User: The target is a TonB C-terminal domain-containing protein from Flavobacterium.

Target sequence: MKKILFSAITLFIVSFASAQATATYIDDAPYNFEEVEIRPEFPGGNNELMSYIGKNFKIPDYEGNGGTLKIAFIIEIDGSITNVKVVKDLGEGTGAEAKRVISSSPKWSSGENRGKKVRVLYELPIKIASQG

Starting antibody Fv, with heavy (HC) and light (LC) chains each numbered sequentially: VH: QVQLVQSGAEVKKPGASVKVSCKASGYTFTGYNMHWVRQAPGQGLEWMGRIRPDKGSTKYAPRLQDRVTMTRDTSTSTVYMELSSLRSEDTAVYYCARFSSKTYSLDYWGQGTTVTVSS VL: DVVMTQSPLSLPVTLGQPASISCKSSQSLLGWIGKDALNWFQQRPGQSPRRLIYEISKRASGVPDRFSGSGSGTDFTLKISRVEAEDVGVYYCMQLMEFPFTFGQGTRLEIK

Predicted complex (target, then binder):
Amino acid sequence: MKKILFSAITLFIVSFASAQATATYIDDAPYNFEEVEIRPEFPGGNNELMSYIGKNFKIPDYEGNGGTLKIAFIIEIDGSITNVKVVKDLGEGTGAEAKRVISSSPKWSSGENRGKKVRVLYELPIKIASQG
Amino acid sequence: QVQLVQSGAEVKKPGASVKVSCKASGYTFTGYNMHWVRQAPGQGLEWMGRIRPDKGSTKYAPRLQDRVTMTRDTSTSTVYMELSSLRSEDTAVYYCARFSSKTYSLDYWGQGTTVTVSS
Amino acid sequence: DVVMTQSPLSLPVTLGQPASISCKSSQSLLGWIGKDALNWFQQRPGQSPRRLIYEISKRASGVPDRFSGSGSGTDFTLKISRVEAEDVGVYYCMQLMEFPFTFGQGTRLEIK
């Protein structure tokens, strides 16, 4: 009786630890922006996003060729922006400035799947002109 | 009145170099970047590069970067384009053109300089 | 490199009729920073190119209001509302967003 009970308690303790570790791995993956049923939006839509970036993005003395910078971030279920990462940098501080501007974004509308708010991963291209 | 006046026509042999000048007047020379564009007979326009007259810094088309050199002389308000190791396909009219950062455009063009490369 | 593709390459037009020239870029020219630098040039026979349109749709000083530009992203259009004899020449689009700067092939406008 006592030996069987001790073995059962030990197995339960290991099972609880394994279940919590599994739960922490499973729940947090964001959906890709192109795959959600209702996509997150910047306040006022894409035209206002373009205007926000254009007004706030400042690169004095840019001497590069121009091109497309890419920045990735997560739109959380409350519309806040997190996990801002520069995917493709153009150098000369353009990546850091993109990160600053996106990190300062107002809240977006949240993404939705099956009537529930979900976390969404978005990769935003930013076209930067050369100094002609 | 903004004017860009280029040097006269040139005839060169293959393997030689040519240096074309573009004298600017009617504006603050160091305030506007200068571009070079060429046009082969019966063909379209090809961008060659640009020079900043304030710093002397340059950007060249990758196809030409090994053979083209752009310089300027701020005391005479003149830019120069030199193309080395000339080939028959370098036969073209060469234009200088002023860049305006206000309009992001090539707003004034020189009259063109004909360069003929023949054996 | 950004490739600029014009159509048609040859455009015969009756005097007084409209003309339309298409320019397509291989990459979006939609700029978040700087200007949306798509220009149109006119080259009359035997002359240097002349600026017609800058920033997609803005008419240069001294350009008649029968010329207009439009478009966004990758698709751009130059329109002439009523073609006049002086409009004969070759028309070029040009992107000035990233080096190397590139032109379309040109569209030859002729009076038929």

All structures and outcomes here are predictions, untested by experiment.

The first step pairs HC F99T with LC M97W. What happens?

Expert: HC F99 rests against target G132, while LC M97 lies against target K127 and A129 and makes backbone hydrogen bonds to S130. The pair is predicted to be harmful, so the start remains the parent sequence. Threonine still reaches target G132, but tryptophan loses K127, perhaps because its rigid ring fits poorly.

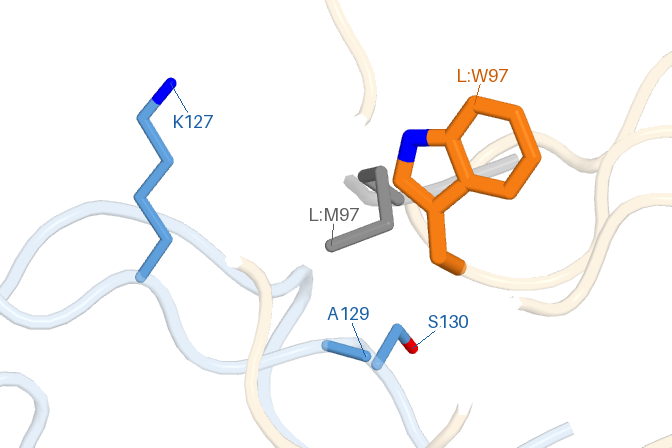
LC M97W beside target K127, A129 and S130, with the old side chain gray, the new one orange and target residues blue. Throughout, dashed lines are the polar contacts of just the one model drawn; only those that persist from model to model count as bonds in the text.

User: What about LC I33Q with LC F99Y?

Expert: LC I33, in CDR-L1, contacts target I53, F57 and I128 and pairs with the K127 backbone. LC F99, in CDR-L3, covers target N65, S130 and G132. Predicted affinity is essentially unchanged, and neither mutation is kept. Glutamine only grazes target G54, whereas tyrosine preserves the ring's contacts and adds a hydrogen bond to the G132 backbone. A loss and a gain may cancel.

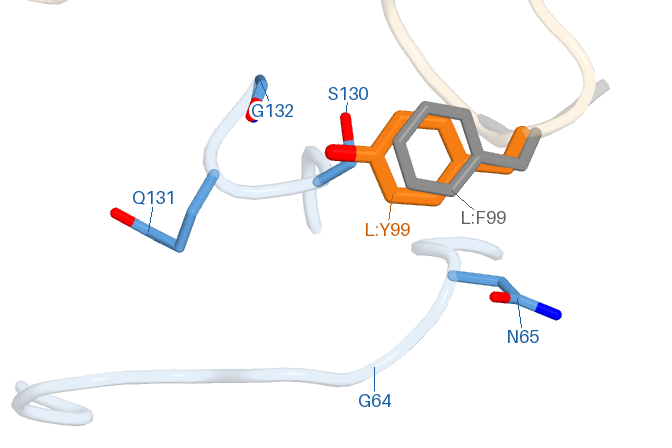
LC F99Y among target N65, S130 and G132.

User: And HC Y104H with LC G31D and LC A37L?

Expert: HC Y104, in CDR-H3, sits against target A129. LC G31 brushes target K127, and LC A37 has no consistent partner. This is a better predicted binder and becomes the parent sequence. Each new residue only skims target A129, but LC W32 shifts from target L49 and M50 toward F57, I128 and A129. The benefit may come from reseating CDR-L1, though no single mutation can be credited.

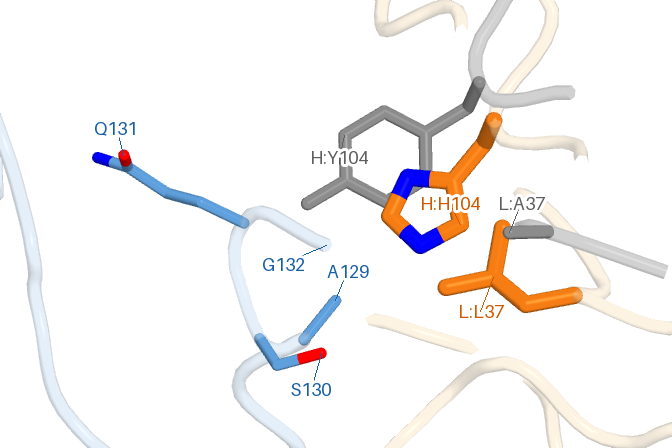
HC Y104H and LC A37L near target A129 and S130.

User: Suppose LC D31G is combined with LC F99S?

Expert: LC D31 lightly touches target K127 and A129, and LC F99 spans target N65, S130 and G132. Predicted affinity is lower, so both are dropped. Serine holds only target N65, and LC W32 loses target A129. The missing ring is a plausible cause, although the glycine may contribute.

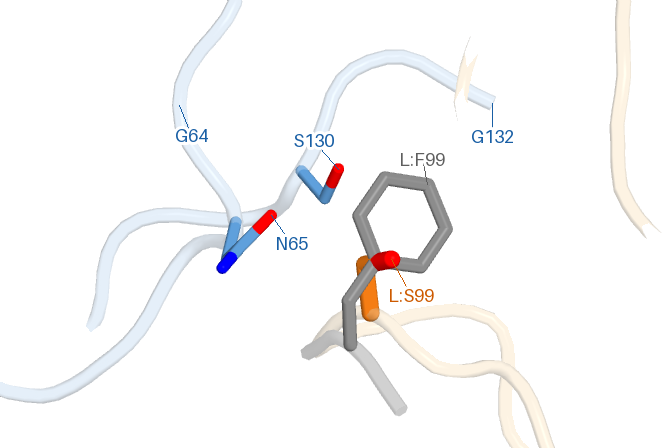
LC F99S with target N65, S130 and G132.

User: How do LC W32V and LC F101Y fare?

Expert: LC W32 lies across target F57, K127, I128 and A129, while LC F101, in CDR-L3, meets target G132. The mutations are predicted to stabilize the complex and are carried forward. Valine keeps the backbone bond to target K127 and nestles against hydrophobic F57 and I126. Tyrosine retains target G132 and hydrogen-bonds to S130. A compact side chain seems sufficient beside the target strand, and the added hydroxyl may suit the polar loop beyond it.

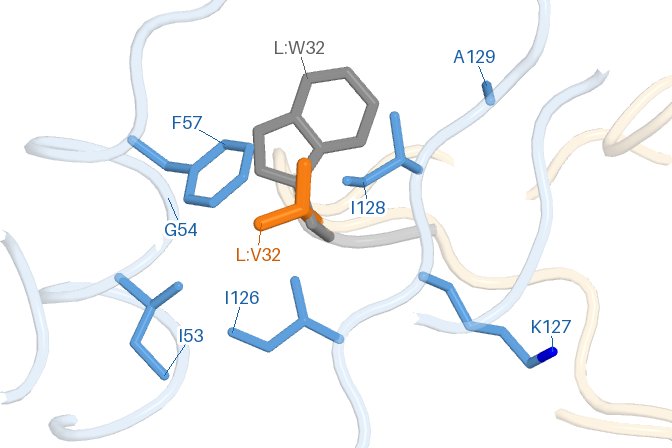
LC W32V beside target F57, I126 and K127.

User: What comes of HC H35Y, LC L30Y and LC F99H?

Expert: HC H35, in CDR-H1, contacts target G132, LC L30 grazes target K127, and LC F99 bridges target N65, S130 and G132. This is a much poorer predicted binder and is discarded. The tyrosines keep their predecessors' contacts. Histidine adds a hydrogen bond to target N65 but lets go of G132, and HC R50 loses its salt bridge to target E63. Those losses probably outweigh the new bond.

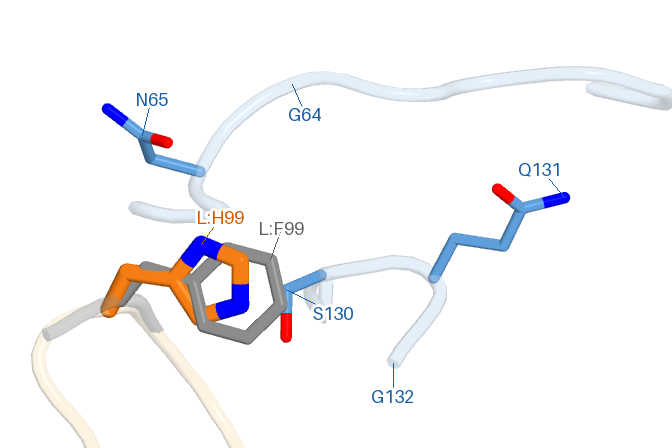
LC F99H among target N65, S130 and G132.

User: What about HC K59Y with LC M97H?

Expert: HC K59, in CDR-H2, hydrogen-bonds to target N65 and the E63 backbone. LC M97 lies on target K127 and A129. The step is predicted to be harmful, leaving the parent sequence unchanged. Histidine adds contact with target G67, but tyrosine merely leans on N65, and the HC R50 salt bridge disappears. A weaker polar network around target E63 may be responsible.

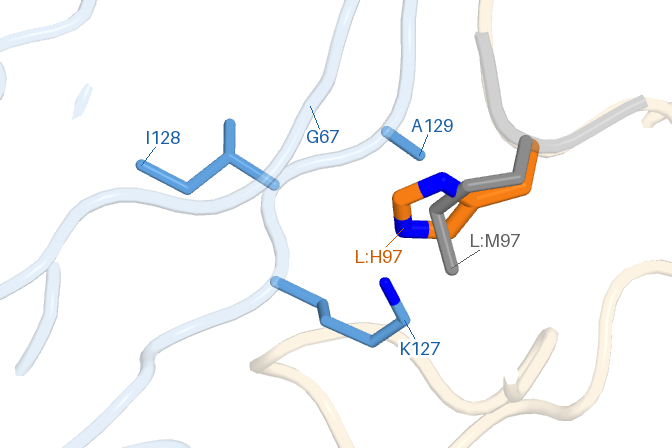
LC M97H near target G67, K127 and A129.

User: And LC E98D with LC F99A?

Expert: LC E98 runs along target G66 and G67, next to the LC F99 ring on target N65, S130 and G132. Predicted affinity is far lower, and neither is retained. Aspartate forms a salt bridge with target K127 but loses G67, while alanine gives up S130 and G132. The charge pair apparently cannot make up for the lost packing.

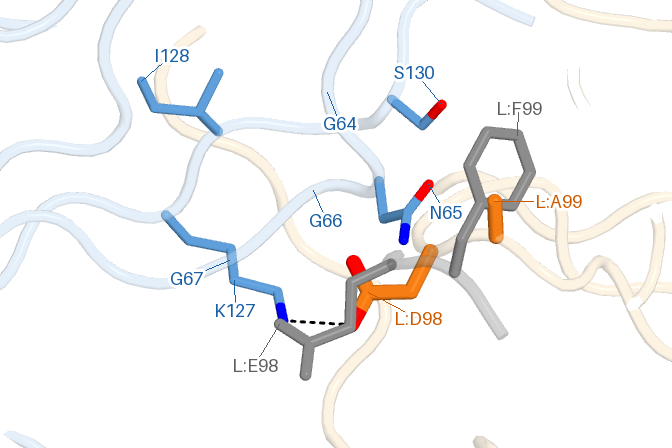
LC E98D and LC F99A with target N65, G66, G67, K127 and S130.

User: What if LC V32W accompanies LC F99S?

Expert: LC V32 touches target F57 and I126, and LC F99 links target N65 with S130 and G132. The pair is predicted to destabilize the complex greatly and is set aside. Tryptophan adds packing against target K127 and I128, but serine reaches only N65. Both mutations may cost something, since each residue also appears on the poorer side of an earlier comparison.

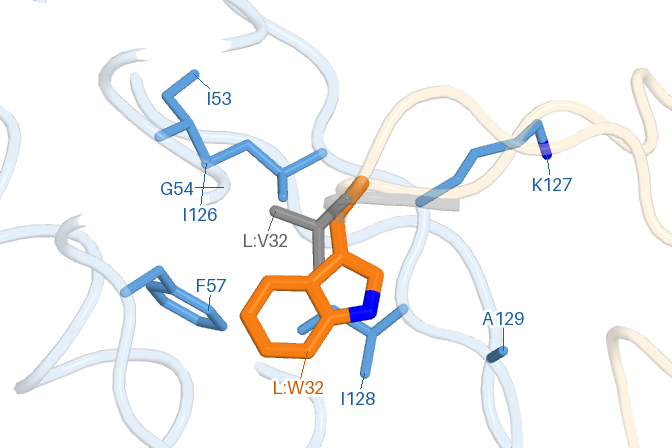
LC V32W beside target F57, I126, K127 and I128.

User: And LC V32W with LC F99G?

Expert: Again, the valine starts on target F57 and I126, and the phenylalanine on N65, S130 and G132. This too is a much poorer predicted binder, so the parent sequence stands. Tryptophan now also reaches target I53, but glycine keeps only the backbone bond to N65. HC R50 loses its salt bridge as well. Extra bulk in CDR-L1 seems unable to replace the CDR-L3 ring.

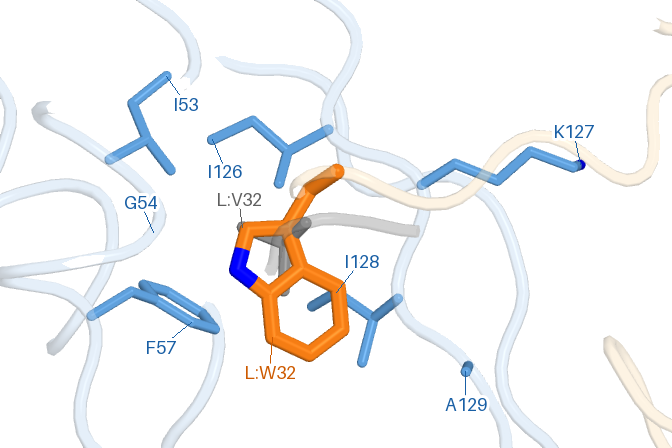
LC V32W with target I53, F57, I126 and I128.

User: What do LC I33Y and LC M97L do?

Expert: In this parent sequence, LC I33 only brushes target G54, and LC M97 rests on target K127 and A129. The step is predicted to be helpful, and both mutations are kept. Tyrosine settles against target G54 and F57, where a helix gives way to a loop, and hydrogen-bonds to the F57 backbone. Leucine preserves methionine's contacts. Tyrosine's longer reach is a likely reason, though its effect is not isolated.

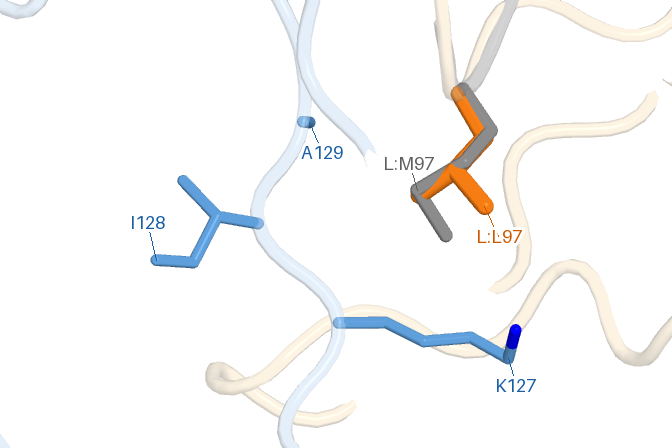
LC M97L beside target K127 and A129.

User: How about HC H104Y, LC Y33K and LC L97M?

Expert: HC H104 skims target A129 and S130, LC Y33 covers target G54 and F57, and LC L97 meets target K127 and A129. Predicted affinity is lower, so none is adopted. The HC tyrosine gains hydrogen bonds to target S130, and methionine matches leucine's contacts. Lysine bonds to the backbone of target G54 and F57 without the ring's packing. That loss, or the broken salt bridge between HC R50 and target E63, may explain the decline.

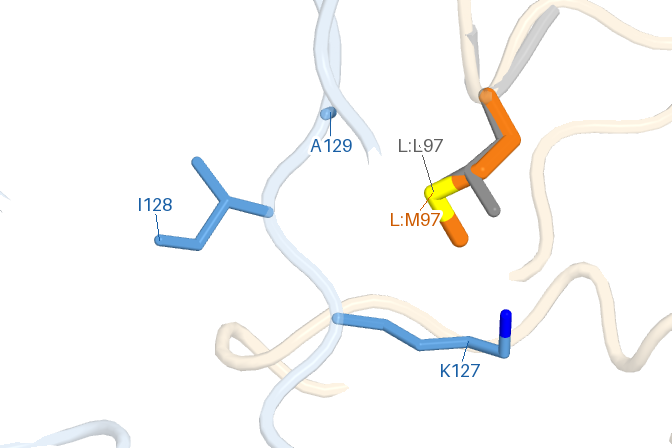
LC L97M near target K127 and A129.

User: What follows from HC K59L with LC Y101R?

Expert: HC K59 hydrogen-bonds to target E63 and N65, while LC Y101 bonds to target S130 and lies against G132. The pair is predicted to destabilize the complex and is dropped. Arginine bonds to target S130 and G132 but lacks the ring's snug contact. Leucine hardly reaches target N65, and its side chain cannot donate hydrogen bonds, so either mutation could be at fault.

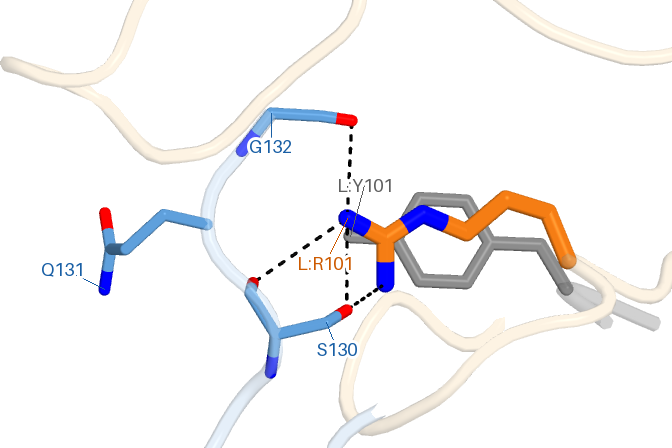
LC Y101R with target S130, Q131 and G132.

User: And LC D31S, LC Y33F and LC F99R together?

Expert: LC D31 grazes target K127 and A129, LC Y33 holds target G54 and F57, and LC F99 covers target N65, S130 and G132. The combination is predicted to be very harmful and is not kept. Serine changes little, while phenylalanine, lacking the hydroxyl, loses target F57. Arginine hydrogen-bonds to target E63, G64, N65 and Q131 yet leaves G132. New polar bonds appear to be a poor trade for these losses.

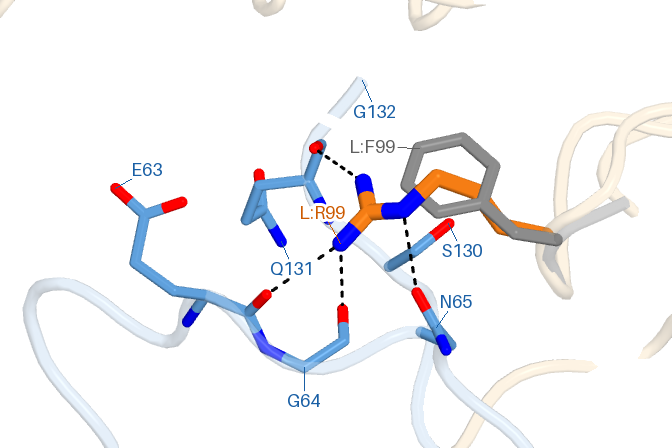
LC F99R among target E63, G64, N65, Q131 and G132.

User: What about HC K59L, LC L30D and LC F99L?

Expert: HC K59 bonds to target E63 and N65, LC L30 brushes target K127, and LC F99 spans target N65, S130 and G132. The result is a poorer predicted binder, so the parent sequence stays. Aspartate remains peripheral, HC L59 loses the hydrogen bonds, and LC L99 keeps target N65 and S130 but misses G132. Leucine may be only a partial substitute for the ring.

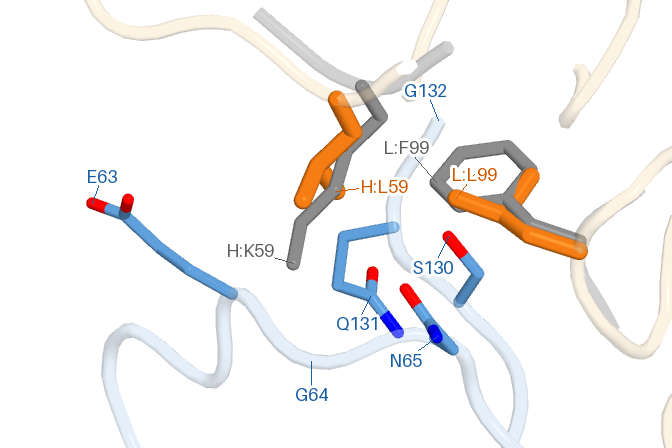
LC F99L and HC K59L near target E63, N65, S130 and G132.

User: How does LC S28L with LC L97W turn out?

Expert: LC S28, in CDR-L1, and LC L97 both contact target K127, with the leucine also on A129. Predicted affinity is much lower, and both are discarded. Tryptophan spreads onto target G66 and G67, which LC E98 loses. LC L28 only grazes target K127, and LC Q27 no longer hydrogen-bonds to it. The large ring probably crowds its neighbors.

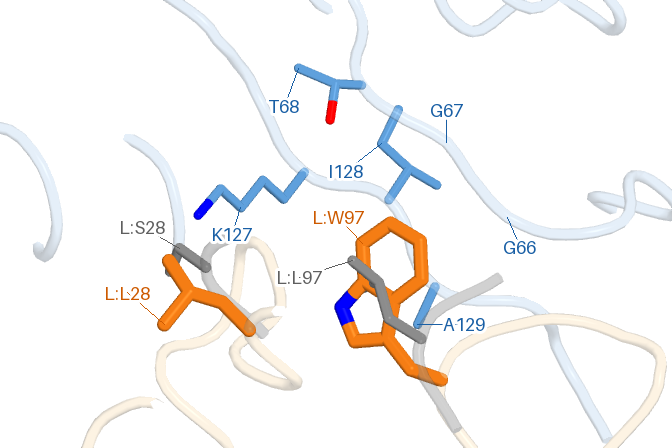
LC L97W and LC S28L with target G66, G67, K127 and A129.

User: And HC N33L with LC L30Y and LC F99S?

Expert: HC N33, in CDR-H1, hydrogen-bonds to the backbone of target G132. LC L30 skims target K127, and LC F99 lies over target N65, S130 and G132. The step is predicted to destabilize the complex severely and is rejected. Tyrosine gains nothing, leucine loses the hydrogen bond, and serine retains only target N65. HC H35 also slips off target G132, suggesting that the pocket around it loosens.

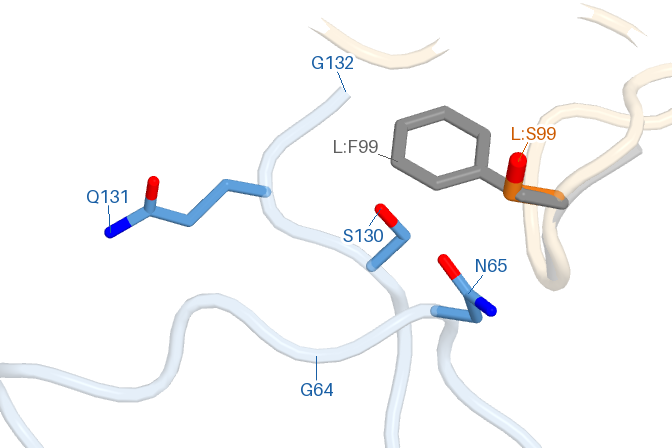
LC F99S beside target N65, S130 and G132.

User: Which design is best overall, and what does this target want?

Expert: The best carries HC Y104H and LC G31D, W32V, I33Y, A37L, M97L and F101Y. It is a far better predicted binder than the start, with a confidently modelled interface.

Its sequence: VH: QVQLVQSGAEVKKPGASVKVSCKASGYTFTGYNMHWVRQAPGQGLEWMGRIRPDKGSTKYAPRLQDRVTMTRDTSTSTVYMELSSLRSEDTAVYYCARFSSKTHSLDYWGQGTTVTVSS VL: DVVMTQSPLSLPVTLGQPASISCKSSQSLLDVYGKDLLNWFQQRPGQSPRRLIYEISKRASGVPDRFSGSGSGTDFTLKISRVEAEDVGVYYCMQLLEFPYTFGQGTRLEIK

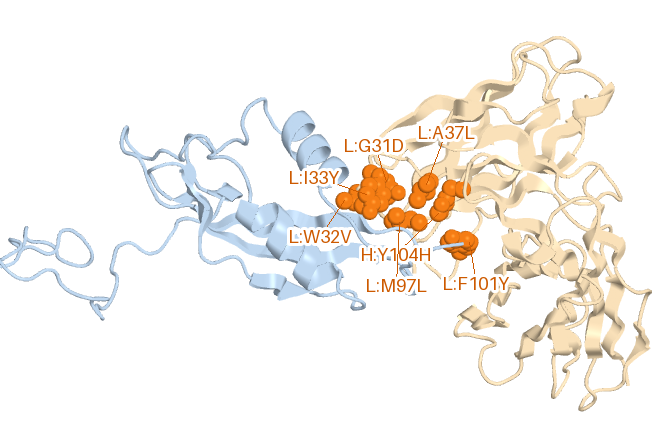
The final complex, with the target pale blue, the binder pale orange and side chains that differ from the start as orange spheres.

Because the mutations come in groups, preferences at single positions are inferences. The predictions favor enclosing the target's terminal S130 to G132 segment, with phenylalanine or tyrosine at LC 99, tyrosine at LC 101, and polar HC N33 and HC H35. They also favor positive hydrogen-bond donors, HC R50, HC R52 and HC K59, facing the target loop from E63 to N65.

Along the target strand around K127, they favor backbone pairing and modest aliphatic side chains, valine at LC 32 and leucine at LC 97. Nearby, tyrosine at LC 33 offers target F57 both packing and a hydrogen bond.

They disfavor tryptophan at LC 97, replacing HC K59, and small, aliphatic or basic residues at LC 99, histidine included. Added hydrogen bonds or bulk generally do not raise predicted affinity when the hold on target G132 or E63 is weakened.